# Binder design against a Pseudomonas glutathione S-transferase

Target, glutathione S-transferase from Pseudomonas: MYLLYYSPGACSLAAHILLEELGVPFELQLRSAVKGIGTHTAQYLNINPKGRVPALLCLDGSIGEQTGVLTELPAILFYLANQSSPARFIADTPDESARTLEWLNWLSGTVHGLGYGQVWRPQRFVDDKRLFPAVIEKGRSTVMESYRFIEQRLAARADGAAYNIVHPVLLVFWMWGKWLDIDMSLHFPRWTQRIQSIIERPAVQRALATEGIDINTFT

Starting minibinder: MDWFSSDSGSFFKHMKNELKPIFKNFHDHNHHHHDKDELEAVKKIIKLLEDVDDEEEFLELLLLMDII

The predicted pose of the binder on its target:
């Protein structure tokens, strides 16, 4: 029995999708920027001192020896995929798991942390608001370069990749590209084709509906 | 090649229009939610998104939101 701390349309959606895919019992707790339930409140900082979502709590035990939440999206996805025997939505060899982790680490660090961090959270990089336009411009460039790289990688693997824990993350970033007014279908056709397959999954549809995300966002 | 539609004004209006229905649909799907503080928070987010009409105000709202 898990509790996921989340926000609608945040990268926590990838963890939410995986919980639906696994069919394990879970609950959701909204954490938003609104005063009283946001991620920067004292209440939430006692739960997750990093002040971010996602965070995953095991309600009927612990995650390893440590009590409290597991944080960092790649770690949460990796943990959940390995709770079944055999593991689900991740390759069960160390070599292929390393390749999955390589991709997740880059998505979390470069695309999310640098690219979107700079576009949407320039205050994480500089204090002076007069510098925000320069930080945002750099973030936009990083997102564009990263998205080209995602497309190239998906084009090289036409039919070899089974659905796995990377794919919910790619769905989130595809949606965020659309939020930036990028013509994702025009510029990233292989990525878009993969998204069309992903949104047909009932687990994905349930997570999207719960978070208020219209499936037509992806067409 | 520039994949973004234009300046920050266009970005603001487009992203606002993408976010508003998400929170409205979220509220409608979750109105049976037991935590009334969460429902009130969502209503405040919807109101803020509806009322914001300039770029600087939207950036401040985006800084307060935890959706990213």
């Amino acid at each position: 029995m898990y509790l996921l701390y989340y926000s609608p349309g945040a990268c926590s959606l990838a963890a939410h999708i995986l919980l639906e895919e696994l069919g394990v019992p879970f609950e959701l707790q909204l954490r938003s920027a609104v005063k009283g339930i946001g991620t920067h409140t004292a209440q939430y900082l006692n739960i997750n001192p990093k002040g971010r979502v996602p965070a995953l709590l095991c309600l009927d035990g612990s995650i390893g020896e440590q009590t409290g939440v597991l944080t960092e999206l790649p770690a949460i996805l990796f943990y959940l995929a390995n709770q079944s025997s055999p593991a689900r939505f991740i390759a069960d060899t160390p070599d292929e798991s390393a390749r999955t982790l390589e991709w997740l680490n880059w998505l979390s660090g470069t695309v999310h942390g640098l690219g979107y961090g700079q576009v949407w959270r320039p205050q994480r990089f500089v204090d002076d608001k007069r510098l925000f336009p320069a930080v945002i411009e750099k973030g936009r460039s990083t997102v564009m370069e990263s998205y080209r790289f995602i497309e190239q990688r998906l084009a090289a693997r036409a039919d070899g990749a089974a659905y796995n824990i990377v794919h919910p993350v790619l769905l989130v970033f595809w949606m965020w590209g659309k939020w930036l007014d990028i013509d994702m279908s025009l510029h990233f056709p292989r990525w878009t084709q993969r998204i069309q397959s992903i949104i047909e999954r009932p687990a994905v549809q349930r997570a999207l509906a719960t978070e208020g995300i219209d499936i037509n966002t992806f067409t | 090649m520039d994949w973004f539609s234009s300046d920050s004004g266009s970005f603001f209006k487009h992203m606002k229009n993408e976010l508003k229905p998400i929170f409205k649909n979220f509220h409608d799907h979750n109105h049976h939610h037991h935590d009334k503080d969460e429902l009130e928070a969502v209503k405040k987010i919807i109101k803020l998104l509806e009322d914001v009409d300039d770029e600087e105000e939207f950036l401040e709202l985006l800084l307060l939101m935890d959706i990213i």

All structures and binding outcomes described here came from prediction, and none was measured.

## 1. F4A and L62A

The predicted effect of F4A with L62A was a large decrease in binding, and no reliable complex emerged. Binder Phe4 had rested against target Arg140, Met144, Leu180 and Ile182, and binder Leu62 against target Trp120. Alanine probably left too little nonpolar surface at one or both sites.

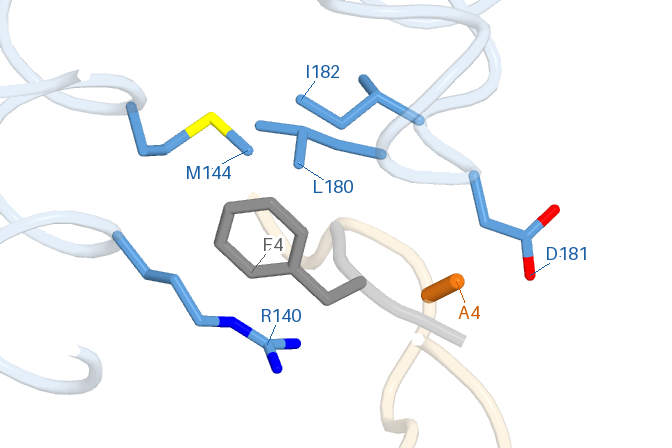
F4A near Met144, Leu180 and Ile182, with the old side chain gray, the new one orange and target residues blue. The close-ups each come from a single predicted structure, whose polar contacts are dashed; only those that persist from model to model count as bonds in the text.

## 2. W3Y and E18H

With W3Y and E18H in place, the binder appeared in the model to match the parent sequence, which was retained. Binder Trp3 had spanned target Met144, Arg148, Ile182, His187 and Phe188, whereas tyrosine kept only Met144. Binder His18 preserved the contact with target Trp179 and added Lys178, perhaps compensating.

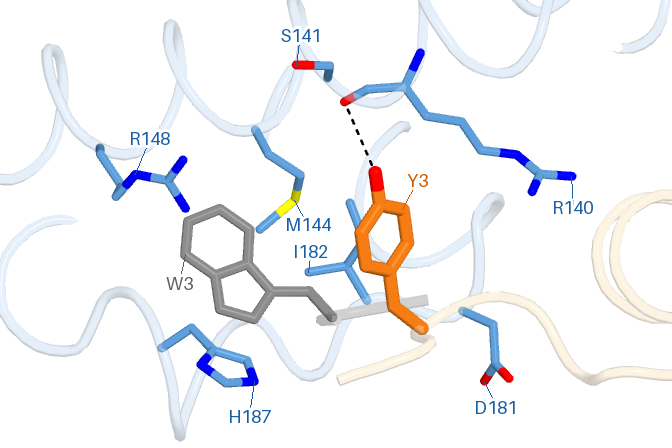
W3Y beside target Met144, Arg148 and His187.

## 3. W3L and E18W

The computed binding outlook for W3L with E18W was strongly negative. No dependable pose was found. Leucine may have been too small for the target patch around Met144 and Phe188, or the new tryptophan may have crowded target Trp179.

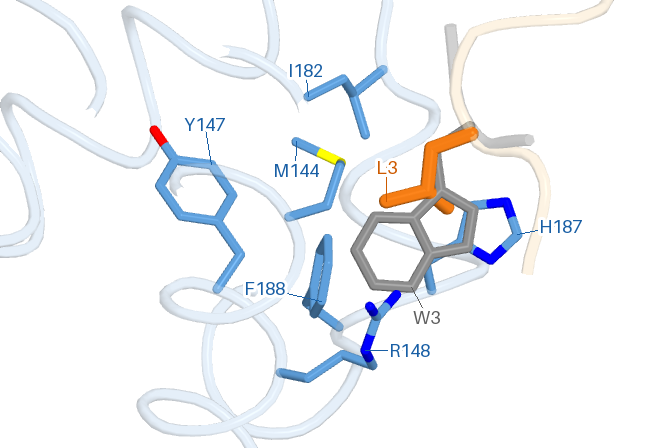
W3L beside target Met144, His187 and Phe188.

## 4. M1G, D66L and I68H

The binder with M1G, D66L and I68H was predicted to underperform the parent sequence severely, and its placement was uncertain. Binder Asp66 had hydrogen-bonded to target Ala33 and Thr39, which a leucine side chain cannot do. Binder Ile68 had lain against target His112 and Trp120, while binder Met1 only grazed target Met144, making the tail changes the likelier cause.

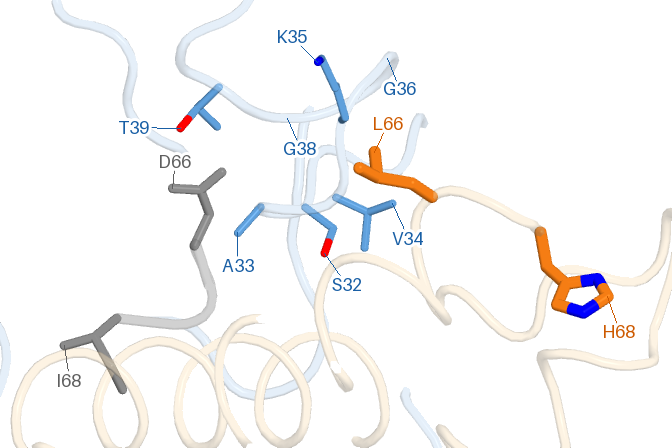
D66L and I68H overlaid on the parent pose, with target Ser32, Ala33 and Thr39.

## 5. I22N and E38A

According to the prediction, the I22N/E38A variant bound far worse than the parent sequence, without a settled pose. Asparagine put a polar group where binder Ile22 had met the nonpolar target residues Trp179 and Ile213. Alanine removed the carboxylate through which binder Glu38 had hydrogen-bonded to the backbone of target Leu30. Either could have been costly.

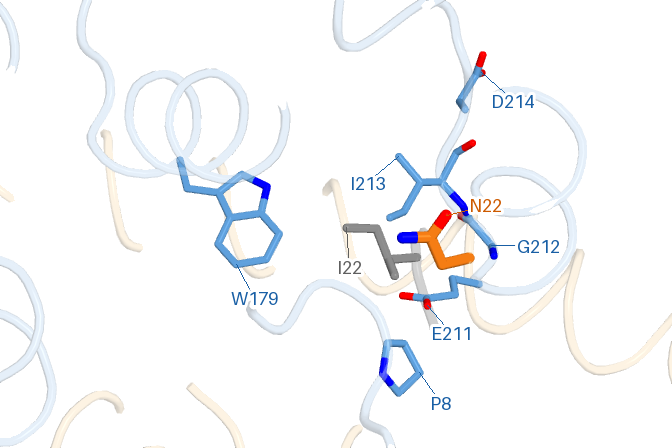
I22N overlaid on the parent pose near target Trp179 and Ile213.

## 6. H14Y and D66A

For H14Y with D66A, the modelled result was a steep fall in binding and no trustworthy complex. Binder His14 had hydrogen-bonded to the backbone of target Lys178, a distance that the longer tyrosine might overshoot. Alanine also deprived binder position 66 of its side-chain bonds around target Thr39.

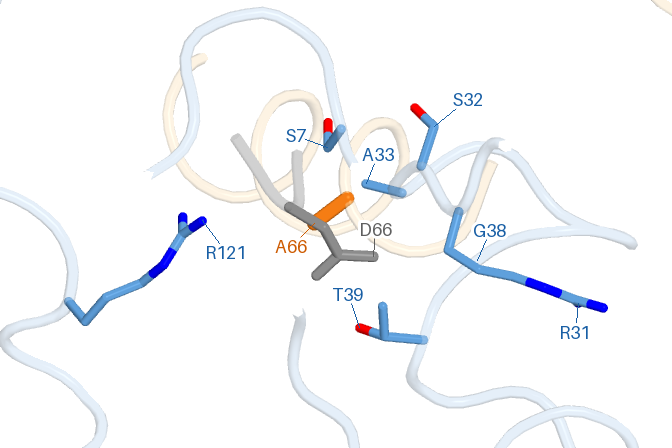
D66A overlaid on the parent pose near target Ser32, Ala33 and Thr39.

## 7. S5F, N25P and E38Q

With S5F, N25P and E38Q in place, predicted binding fell far below that of the parent sequence, and the pose became unreliable. Binder Ser5, Asn25 and Glu38 had hydrogen-bonded to target Asp181, Gly212 and Leu30, respectively. Glutamine could still form such a bond, but the phenylalanine and proline side chains could not, and proline may also have distorted the first helix.

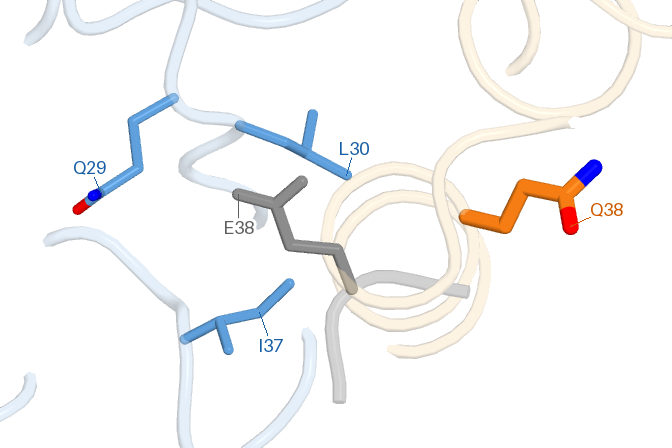
E38Q overlaid on the parent pose near target Leu30 and Ile37.

## 8. F26G and V42T

The predicted outlook for F26G with V42T was much poorer binding, with no convincing complex. Binder Phe26 had nestled among target Tyr6, Pro8, Leu30 and Glu211, whereas binder Val42 only brushed Leu30. Glycine, which removes the ring and tends to loosen helices, was the stronger suspect.

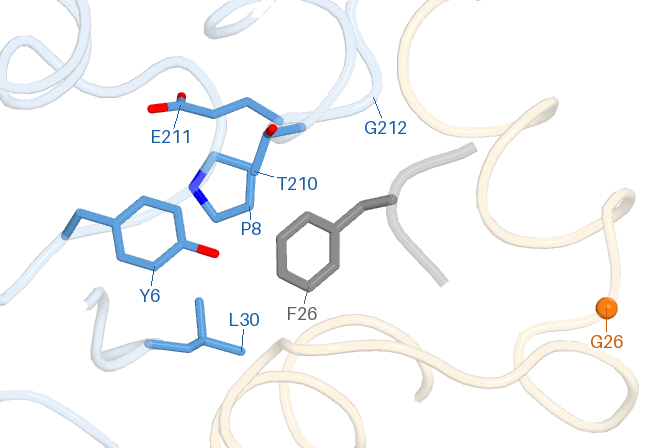
F26G overlaid on the parent pose near target Tyr6, Pro8 and Leu30.

## 9. S5K, H14N and F23W

The binder with S5K, H14N and F23W was predicted to outbind the parent sequence by a wide margin, and became the new parent. Binder Asn14 hydrogen-bonded to the backbone of both target Lys178 and Trp179, where histidine had bonded only to Lys178. Binder Lys5 replaced serine's bond to target Asp181 with a backbone-to-backbone one and leaned against Asp183. Binder Trp23 kept phenylalanine's contact with target Pro8.

Elsewhere, binder Met15 gained a backbone bond to target Trp179 and binder Ile67 reached target Trp120, although binder Asp66 lost its bond to the backbone of target Thr39. A closer fit along the target backbone plausibly helped, but no single change could be credited.

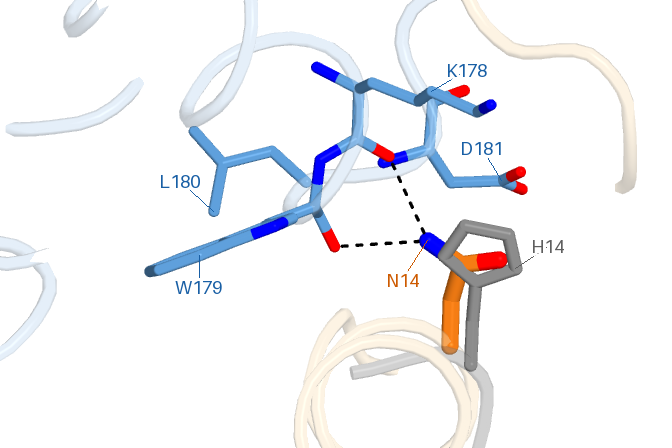
H14N beside target Lys178, Trp179 and Asp181.

## 10. D2Y, F11L and N25H

According to the prediction, the D2Y/F11L/N25H variant bound much more weakly than the new parent sequence and had no well-defined pose. Binder Phe11 had covered target Val119, Trp120 and Leu180, a nonpolar surface that leucine might fill less well. Histidine may have disturbed the bond from binder Asn25 to target Gly212. Binder Asp2 had scarcely met target His187.

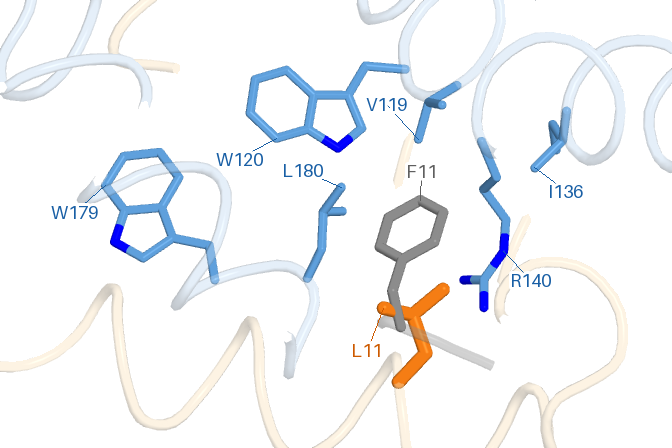
F11L overlaid on the parent pose near target Val119, Trp120 and Leu180.

## 11. N14I and L62Y

The computed effect of N14I with L62Y was a large loss of binding, leaving the pose in doubt. Isoleucine lacked the amide with which binder Asn14 had engaged the target backbone at Lys178 and Trp179. Tyrosine may also have been too bulky where binder Leu62 had met target Trp120.

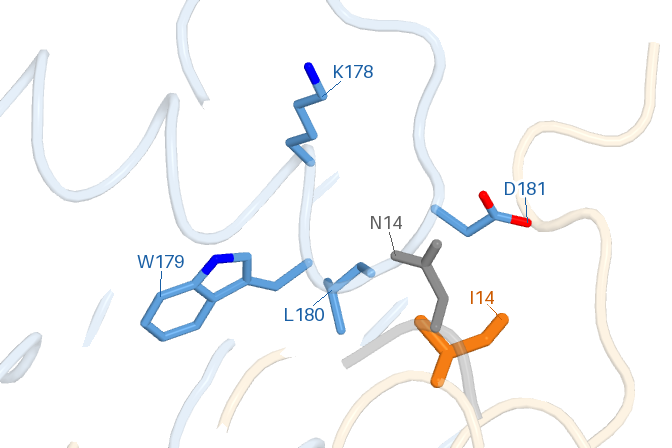
N14I beside target Lys178, Trp179 and Asp181.

## 12. D2L, M15Y and E38M

With D2L, M15Y and E38M in place, the modelled binder appeared to fall far short of the parent sequence and could not be placed reliably. Flexible binder Met15 had fitted against target Trp120 and Trp179, where a rigid ring might clash. The other sites were more lightly engaged, binder Asp2 skimming target His187 and binder Glu38 touching target Ile37.

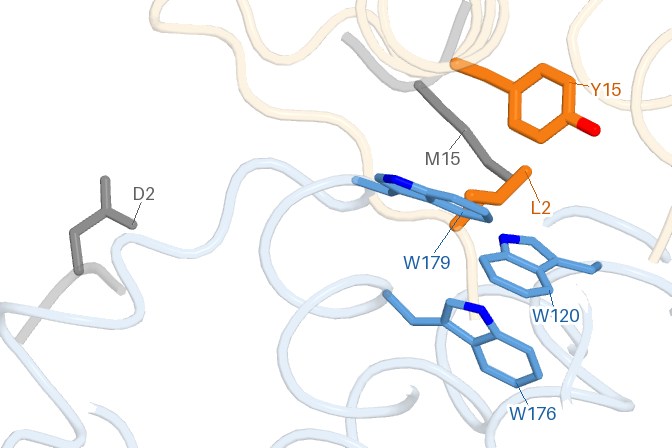
M15Y and D2L overlaid on the parent pose, with target Trp120, Trp176 and Trp179.

## 13. D2Y and E18R

The computed binding outlook for D2Y with E18R was sharply unfavorable, and no credible pose resulted. Binder Glu18 had adjoined target Lys178 and Trp179, so arginine may have brought like charges together. An effect of tyrosine at the binder's peripheral position 2 could not be excluded.

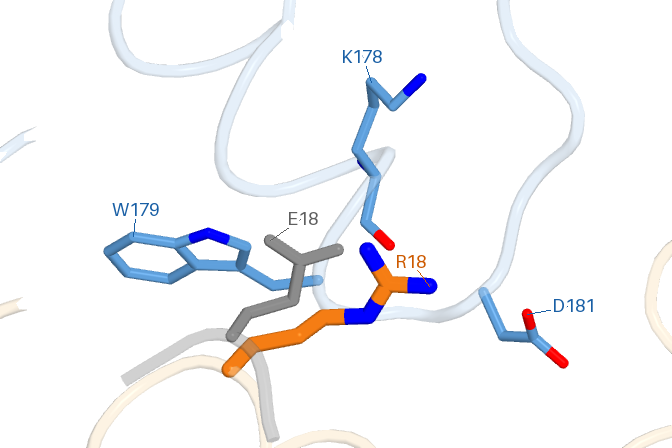
E18R beside target Lys178 and Trp179.

## 14. I22V and M65N

The binder with I22V and M65N was predicted to trail the parent sequence by far, with an uncertain pose. Valine shortened the binder's reach toward target Trp179 and Ile213. Binder Met65 had bonded to target Ser7 through its backbone, which asparagine retains, so the contacts did not readily explain so large a loss.

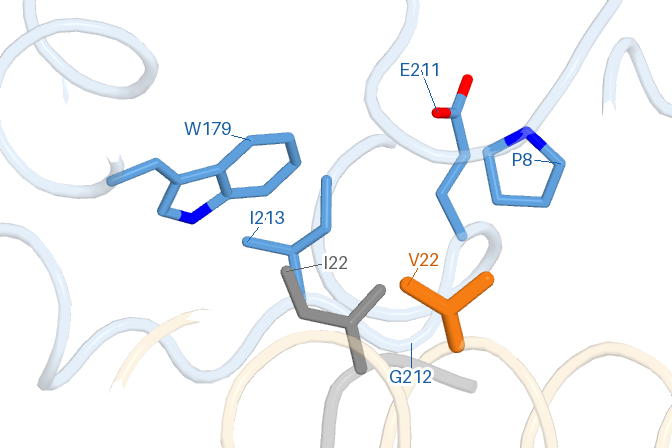
I22V beside target Trp179 and Ile213.

## 15. I45V and L64E

According to the prediction, the I45V/L64E variant bound about as well as the parent sequence, and it was not carried forward. Binder position 45 shifted from target Val34 to Ala33. Binder Glu64 gave up leucine's contact with Ala33 and its backbone bonds to target Ser32 and Ala33, merely grazing His40. A new salt bridge between binder Asp66 and target Arg121 may have offset this and the contacts lost by binder Met15 and Ile67.

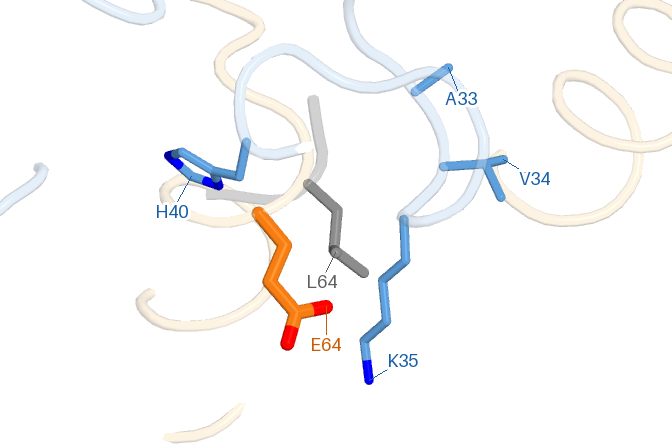
L64E beside target Ala33 and His40.

## 16. I22M and I68A

The predicted effect of I22M with I68A was a clear increase in binding, and this variant became the parent sequence. Binder Met22 kept isoleucine's contacts with target Trp179 and Ile213 and extended to Pro8, Gly9 and Gly212. Binder Ala68 relinquished target His112 and Arg121, stayed against Tyr116 and Trp120, and gained a bond from its backbone to Arg124. A longer nonpolar chain at position 22 would fit the poorer predictions with asparagine and valine, although none of these changes was tested alone.

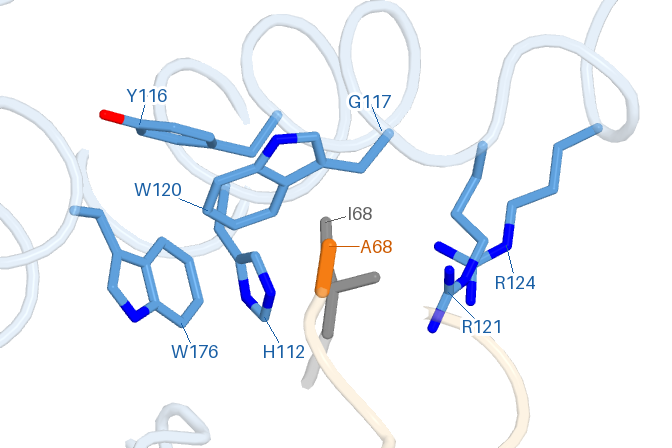
I68A beside target Tyr116, Trp120 and Arg124.

## 17. W3Y, F11E and F26Y

With W3Y, F11E and F26Y in place, the binder was computed to bind far worse than the parent sequence and lacked a secure pose. Tyrosine at binder position 3, facing target Met144, had been tolerated in variant 2. The likelier causes were a charge replacing binder Phe11 against target Val119, Trp120 and Leu180, or an added hydroxyl on binder Phe26 near target Tyr6 and Leu30.

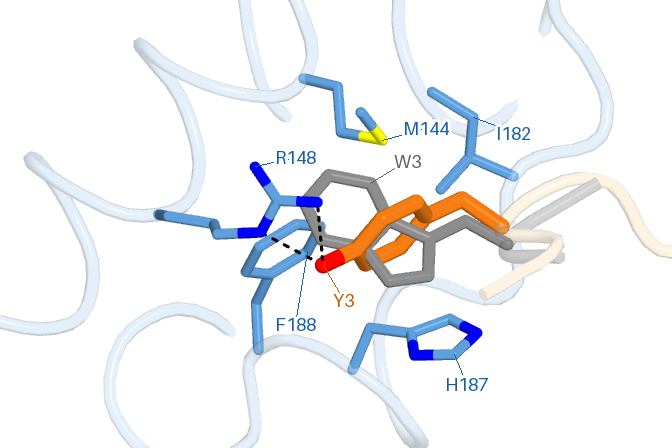
W3Y beside target Met144, Arg148 and His187.

## What the predictions favored

The best design was variant 16, carrying S5K, H14N, I22M, F23W and I68A. It had a confidently modelled interface and was predicted to bind far better than the starting binder.

Final sequence: MDWFKSDSGSFFKNMKNELKPMWKNFHDHNHHHHDKDELEAVKKIIKLLEDVDDEEEFLELLLLMDIA

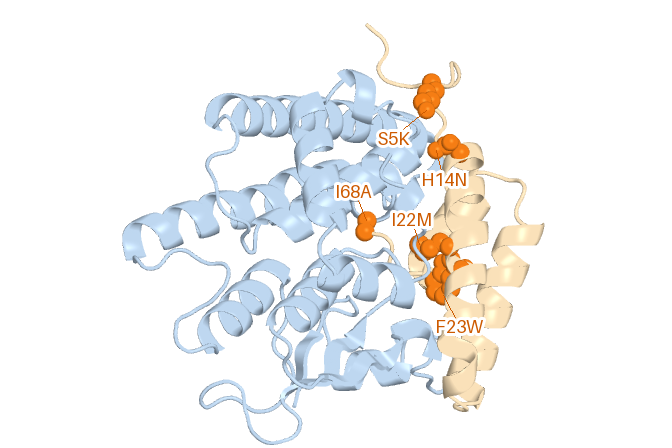
The final complex, with the target pale blue, the binder pale orange and the side chains that differ from the start as orange spheres.

The predictions favored broad nonpolar coverage of this target. Binder Trp3 and Phe4 covered the patch around target Met144, and binder Phe26 and Trp23 met target Pro8. Binder Phe11, Met15, Leu19, Leu62 and Ile67 surrounded target Trp120 and Trp179, while the long, flexible binder Met22 stretched from target Trp179 to Pro8.

Compact polar side chains were favored for hydrogen bonding: binder Asn14 to the backbone of target Lys178 and Trp179, binder Asn25 to that of target Gly212, and binder Asp66 to target Ser7, alongside a salt bridge with Arg31. Alanine sufficed at binder position 68.

Because the changes came in groups, the cautions remained inferences. The predictions argued against small side chains at binder positions 3, 4 and 26, shorter or polar ones at 22, charge at 11, bulky rings at 14, 15 and 62, arginine or tryptophan at 18, and loss of hydrogen-bonding groups at 14, 25 and 66.